User: How does this nanobody sit on its target, BgtAcSP-30091 from Blumeria graminis?

Target: MKISLIASIVTGLSFLKPMVAHMVFCGIQEVSMDNVRNVARVQWDIELESVHTHYNGKFPRNIRLDPKYGEGPFRGYPVNTHFAIYEGPASFIFLVVSNKDLSVLKLYYTFAGGYEECPLE

Starting nanobody: QVQLQESGGGLVQAGGSLRLSCAASGTIYRILIAGWYRQAPGKERELVASINADGNTEYADSVKGRFTISRDNAKNTVYLQMNSLKPEDTAVYYCAVRAQESSSSGKNALYWGQGTQVTVSS

This is the structural model for those sequences.
Amino acid sequence: MKISLIASIVTGLSFLKPMVAHMVFCGIQEVSMDNVRNVARVQWDIELESVHTHYNGKFPRNIRLDPKYGEGPFRGYPVNTHFAIYEGPASFIFLVVSNKDLSVLKLYYTFAGGYEECPLE
Amino acid sequence: QVQLQESGGGLVQAGGSLRLSCAASGTIYRILIAGWYRQAPGKERELVASINADGNTEYADSVKGRFTISRDNAKNTVYLQMNSLKPEDTAVYYCAVRAQESSSSGKNALYWGQGTQVTVSS
């Protein structure tokens, strides 16, 4: 089956719906899942431990997850609330953890000296 | 279960001040993160200010220097001091609180207030 260039353009437009930003609550803030996925993808192009925080934290960093969640390796990287890649050394609220193909994707928020997983829907 | 009670809204002239309160009651152990959202008619809800368990605060650019968020852990209450109010601050303000319940499981959940109207006349 072949679709002409004109038919493909019209057909493509007819099937596209307006994108609705997918937001999830992490802590008390809405976080864009498009941004989360973007950061999760980009971190695999950043040299391990090349981005530093004020507290001797280094990112991306290797993360150990229970094997039941899927195949590793896994990395973690801070997520800004806006579409901008974290560059250090400022504090951050959110951390994404993923494997390279994003078949495993988890989001955490920081609190009181730890992390709490945000449910993704 | 946890309930939130907002108070302190009302009508004020531009340049005036208001202090919003959000008291959490019920089976609450502690507040982990809290904040205030606002929504004006026809506009998207926006986060105005937040405070976490470490006392770190964040503010929307439009309110920096005018609004101050604080918390009283003994009363499980969150405050928003709003100074130098402008007509564009007119909105319904909603308290949002992520809190741990007193249950043995230690689970936390996100709770919302019903909203309090703030109206700033020019």
């Amino acid at each position: 089956m072949k679709i002409s260039l004109i038919a493909s353009i019209v057909t493509g437009l007819s099937f596209l719906k307006p994108m609705v930003a997918h937001m999830v609550f992490c802590g008390i803030q809405e976080v864009s899942m498009d941004n989360v996925r973007n950061v999760a993808r980009v971190q695999w192009d950043i040299e391990l431990e090349s981005v530093h925080t004020h507290y001797n934290g280094k990112f991306p960093r290797n993360i150990r997850l229970d094997p039941k969640y899927g195949e590793g390796p896994f990395r973690g990287y801070p997520v800004n609330t806006h579409f901008a890649i974290y560059e250090g050394p400022a504090s951050f609220i959110f951390l994404v953890v993923s494997n390279k193909d994003l078949s495993v994707l988890k989001l955490y928020y920081t609190f009181a000296g730890g992390y709490e997983e945000c449910p993704l829907e | 279960q946890v309930q939130l009670q907002e108070s302190g809204g009302g009508l004020v002239q531009a340049g005036g001040s208001l202090r919003l309160s959000c008291a959490a009651s019920g089976t609450i152990y502690r507040i982990l993160i809290a904040g205030w959202y606002r929504q004006a008619p026809g506009k998207e809800r926006e986060l105005v200010a937040s405070i976490n368990a470490d006392g770190n605060t964040e503010y929307a650019d439009s309110v920096k220097g005018r609004f101050t968020i604080s918390r009283d852990n003994a009363k499980n209450t969150v405050y928003l001091q709003m100074n130098s109010l402008k007509p564009e601050d007119t909105a319904v303000y909603y308290c949002a609180v992520r809190a741990q319940e007193s249950s043995s499981s230690g689970k936390n959940a996100l709770y919302w207030g019903q909203g309090t109207q703030v109206t700033v006349s020019s």

Model: Numbering runs sequentially along each chain, without an antibody scheme. The binder's Ile33, Arg98 and Leu110 gather around a target patch of Phe25, Gly27, Ile28 and Tyr109, and its Leu32 rests on target Phe111. Its framework also contributes, with Tyr37 hydrogen-bonding to the backbone of target Ile28. All structures and outcomes here come from computation, not experiment.

User: What happens with R30N and A34V in CDR1, plus R98S in CDR3?

Model: This design is predicted to diminish binding, and it has no reliable pose. Binder Arg30 and Ala34 only graze the target, whereas Arg98 hydrogen-bonds to the backbone of target Gly27 and lies against Tyr109. Serine's short reach is a plausible cause, but the changes cannot be separated.

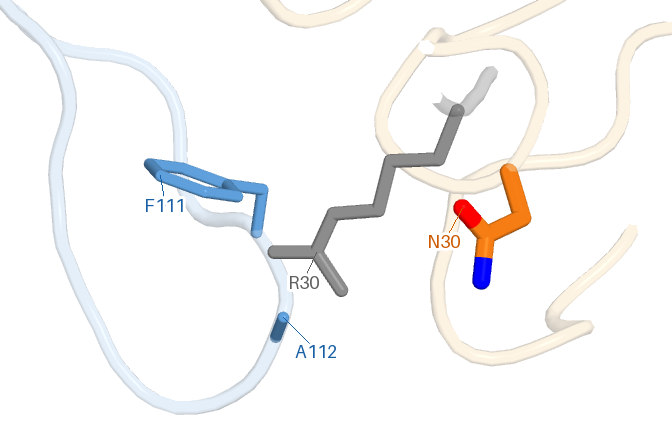
R30N near target Phe111 and Ala112, overlaid on the earlier pose, with the old side chain gray, the new orange and target residues blue. These views use one predicted model apiece and draw its polar contacts as dashes; some don't hold up in repeat predictions, and the text doesn't count them.

User: And D54S in CDR2, with N108T and L110Y in CDR3?

Model: These are predicted to diminish binding, leaving the placement uncertain. Binder Asp54 has little contact to lose, but Asn108 hydrogen-bonds to target Glu116, and Leu110 nestles against target Phe25 and Ile28. Either CDR3 change could disturb the fit.

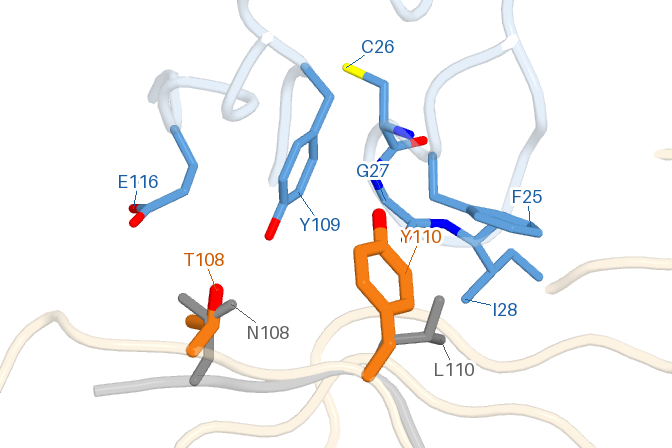
L110Y and N108T overlaid on the earlier pose, near target Phe25, Ile28 and Glu116.

User: What about I33G in CDR1?

Model: It is predicted to diminish binding, and no dependable pose emerges. Binder Ile33 covers target Gly27, Ile28 and Tyr109, so removing its side chain probably leaves a hydrophobic gap.

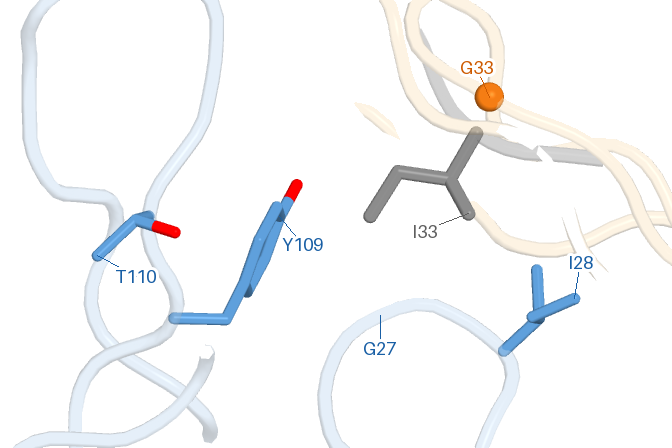
I33G overlaid on the earlier pose, beside target Gly27, Ile28 and Tyr109.

User: How do L32K in CDR1 and A53S in CDR2 fare?

Model: The pair is predicted to boost binding and becomes the current lead. Binder Lys32 keeps leucine's contact with target Phe111 and adds a salt bridge to Glu116. Where alanine only brushes target Ala112, the binder's Ser53 hydrogen-bonds to its backbone. Either new polar contact could help.

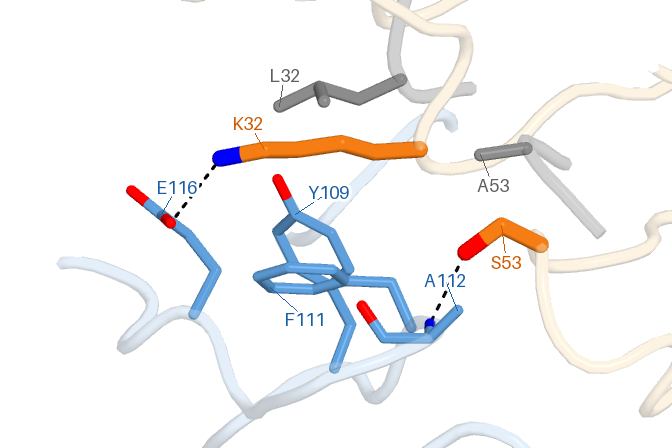
L32K and A53S with target Phe111, Ala112 and Glu116.

User: What does L110Y do alone on that lead?

Model: It is predicted to diminish binding sharply, with no trustworthy pose. The hydrophobic spot at target Phe25 and Ile28 apparently suits leucine better than a bulkier ring with a polar tip.

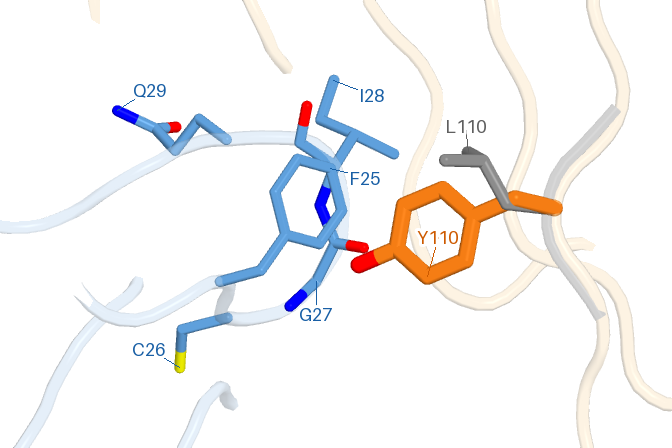
L110Y overlaid on the earlier pose, near target Phe25 and Ile28.

User: And D54I in CDR2?

Model: Predicted binding stays about the same, so the current lead stands. Binder Asp54 now rests on target Ala112, and isoleucine reaches Phe111 as well, but the extra hydrophobic contact brings no evident benefit.

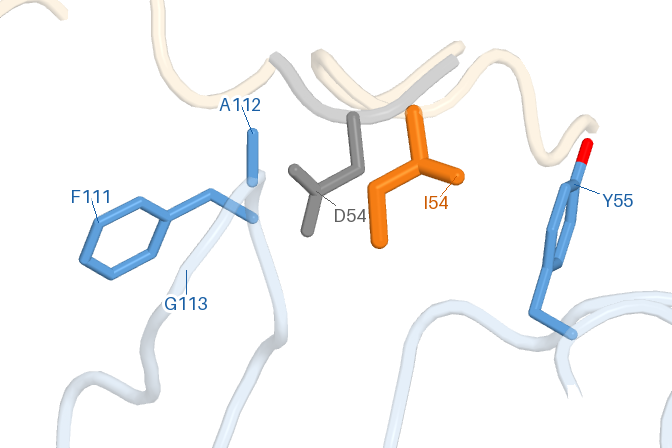
D54I beside target Phe111 and Ala112.

User: What about K32R and D54G, with V97I in CDR3?

Model: Together they are predicted to boost binding, making this the current lead. Binder Arg32 retains lysine's contacts with target Phe111 and Glu116, while also packing against and hydrogen-bonding to Tyr109. Its broad, charged tip suits this mix of rings and acid. Binder Gly54 eases off target Ala112, and Ile97, like valine, only skims target Ile28. Arginine is the likeliest contributor, though it is not isolated.

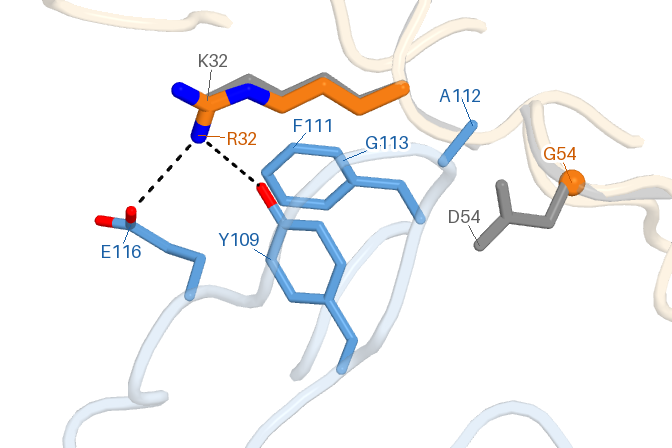
K32R and D54G with target Tyr109, Phe111, Ala112 and Glu116.

User: How about R32G with Y59F in CDR2?

Model: This design is predicted to diminish binding greatly. The pose shifts, and neither new residue holds a steady contact. Gone are binder Arg32's interactions and the backbone hydrogen bond from binder Tyr59 to target His82. Since phenylalanine keeps the same backbone, losing arginine seems the likelier cause.

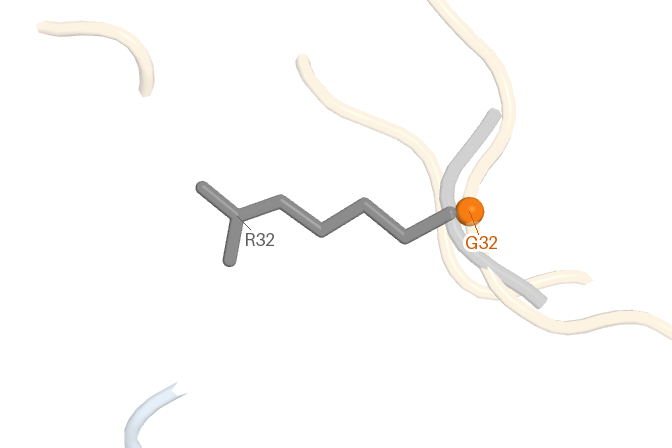
R32G, with the old binder overlaid on the new pose and no target residue close enough to draw.

User: What does N52I in CDR2 do?

Model: It is predicted to diminish binding markedly. Binder Asn52 hydrogen-bonds to both the backbone and side chain of target Thr110 and leans on Phe111. Isoleucine cannot make those bonds and hardly reaches Thr110, which suggests the site needs a polar partner.

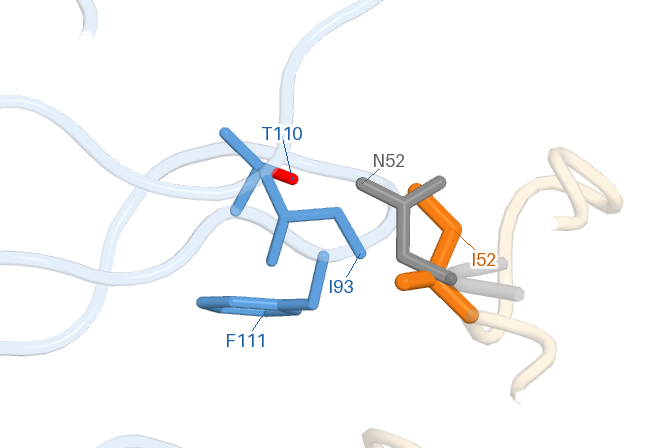
N52I near target Ile93, Thr110 and Phe111.

User: And N56G, in the same loop?

Model: This change is predicted to boost binding substantially, and it gives the current lead. Binder Asn56 lies against target Ser91 and Phe92 and hydrogen-bonds to the Phe92 backbone, while glycine scarcely touches them. However, binder Asn52 now takes over the bond to Phe92 and packs against target Ile93. Although some other contacts are lost, glycine may give Asn52 the room or loop flexibility to settle in.

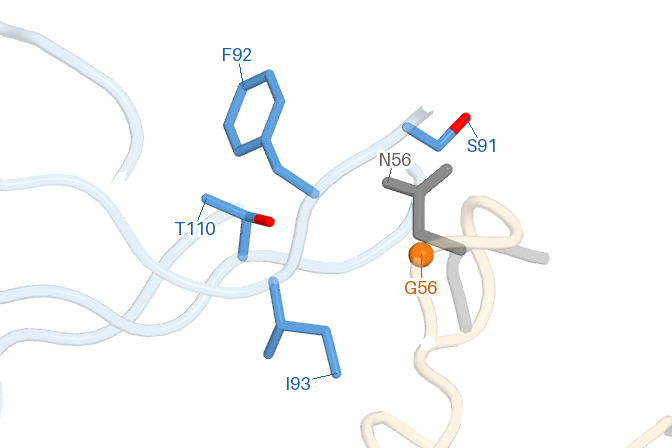
N56G with target Ser91, Phe92, Ile93 and Thr110.

User: What comes of G56T with R98Y?

Model: They are predicted to diminish binding heavily, and the pose becomes unreliable. Threonine puts a side chain back near target Phe92, while tyrosine replaces the arginine that bonds to target Gly27. Either could be responsible.

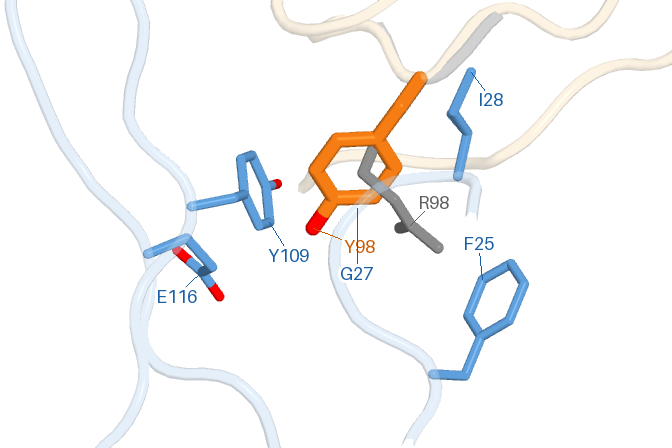
R98Y overlaid on the earlier pose, near target Gly27 and Tyr109.

User: And N52Y with G54K?

Model: This pair is predicted to diminish binding severely. Binder Tyr52 keeps contact with target Ile93 but loses asparagine's hydrogen bonds to Phe92 and Thr110, perhaps because the ring is too large. Binder Lys54 gains packing on target Ala112, apparently too little to compensate.

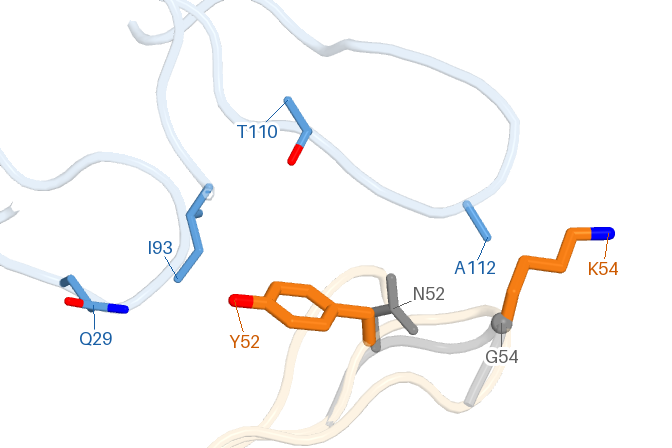
N52Y and G54K near target Ile93, Thr110 and Ala112, with the old binder overlaid on the new pose.

User: What about G56Q?

Model: Glutamine is predicted to diminish binding considerably. Like glycine, it makes only glancing contact around target Ser91, Phe92 and Ile93, but binder Asn52 loses its hold on Phe92 and Ile93. The added side chain seems to unsettle its neighbor.

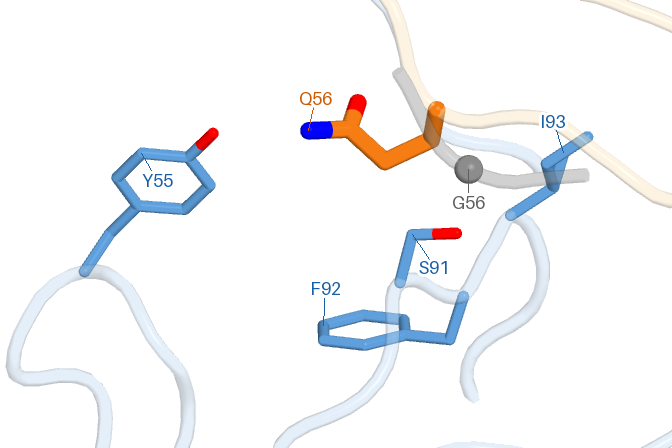
G56Q near target Tyr55, Ser91, Phe92 and Ile93.

User: And G56S?

Model: Serine is also predicted to diminish binding by a wide margin. It packs against target Ser91 and Phe92 and bonds to the Phe92 backbone, as Asn56 does in earlier designs. Binder Asn52 loses its own bond there, and binder Glu58 loses one to the backbone of target Thr81. More contact at one position can evidently cost contacts elsewhere.

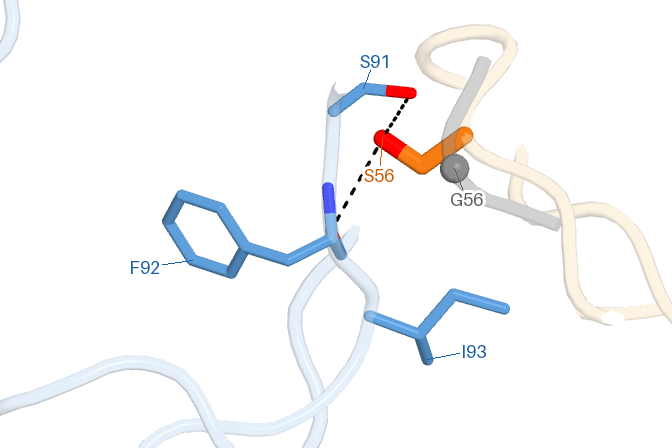
G56S beside target Ser91, Phe92 and Ile93.

User: How do N52S and T57P, both in CDR2, fare?

Model: They are predicted to diminish binding steeply. Binder Ser52 is polar but probably too short, as it only grazes target Thr110 and Phe111 and makes none of asparagine's bonds. Binder position 57 has little contact either way, though proline could distort the loop.

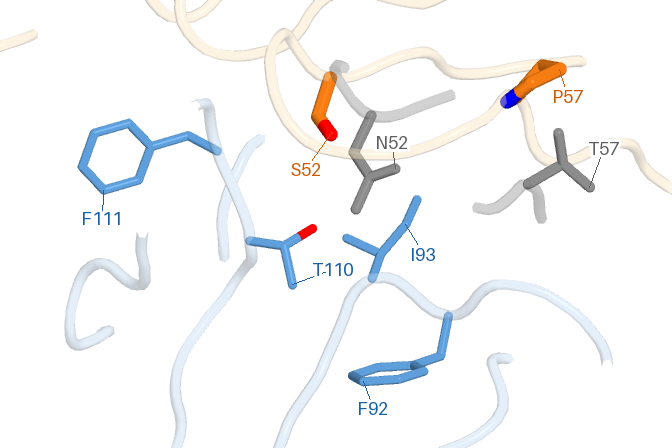
N52S and T57P near target Phe92, Ile93, Thr110 and Phe111.

User: And R98H?

Model: It is predicted to diminish binding strongly, with no credible pose. Histidine is shorter than arginine and mostly uncharged, so it likely cannot both bond to target Gly27 and lie along Tyr109.

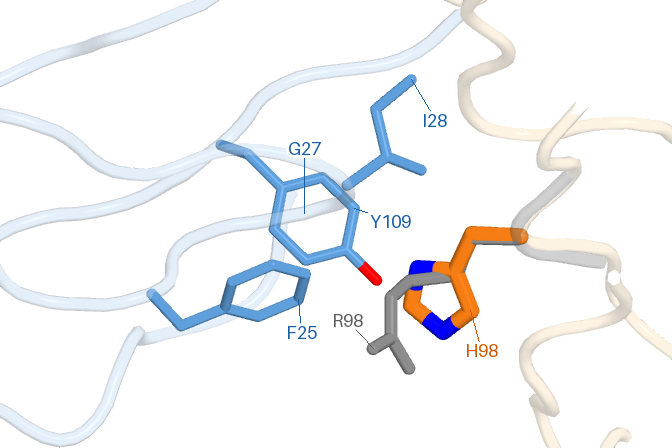
R98H overlaid on the earlier pose, near target Gly27 and Tyr109.

User: Which design comes out best overall?

Model: The current lead does, carrying L32R, A53S, D54G, N56G and V97I relative to the start. It is predicted to boost binding greatly, and its interface is modelled with confidence.

Final nanobody: QVQLQESGGGLVQAGGSLRLSCAASGTIYRIRIAGWYRQAPGKERELVASINSGGGTEYADSVKGRFTISRDNAKNTVYLQMNSLKPEDTAVYYCAIRAQESSSSGKNALYWGQGTQVTVSS

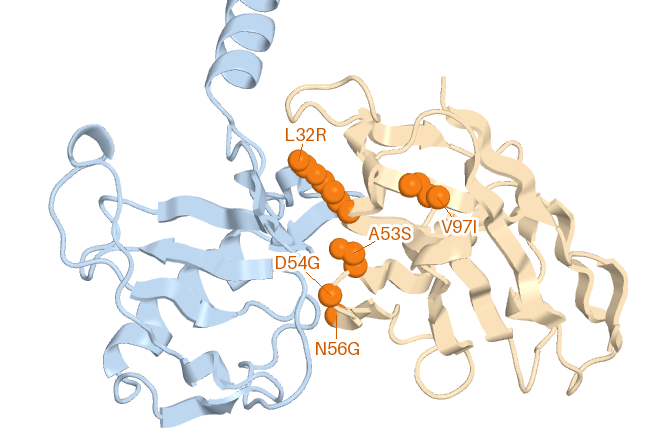
The whole final complex, with the target pale blue, the binder pale orange and side chains that differ from the start as orange spheres.

User: So what does this target want from a binder?

Model: The predictions favor aliphatic side chains, the binder's Ile33 and Leu110, over the target patch around Ile28, with binder Arg98 reaching the backbone of target Gly27. They favor binder Asn52 for hydrogen bonds to target Phe92 and Thr110, alongside a glycine at binder position 56. Binder Arg32, spanning target Tyr109, Phe111 and Glu116, and binder Ser53, bonding to target Ala112, also look useful, though neither is tested alone.

In the binder, position 54 appears fairly tolerant. The predictions argue against stripping the side chain from 33, putting tyrosine at 110, replacing Asn52 or Arg98, or adding a side chain at 56, even one that makes contacts of its own.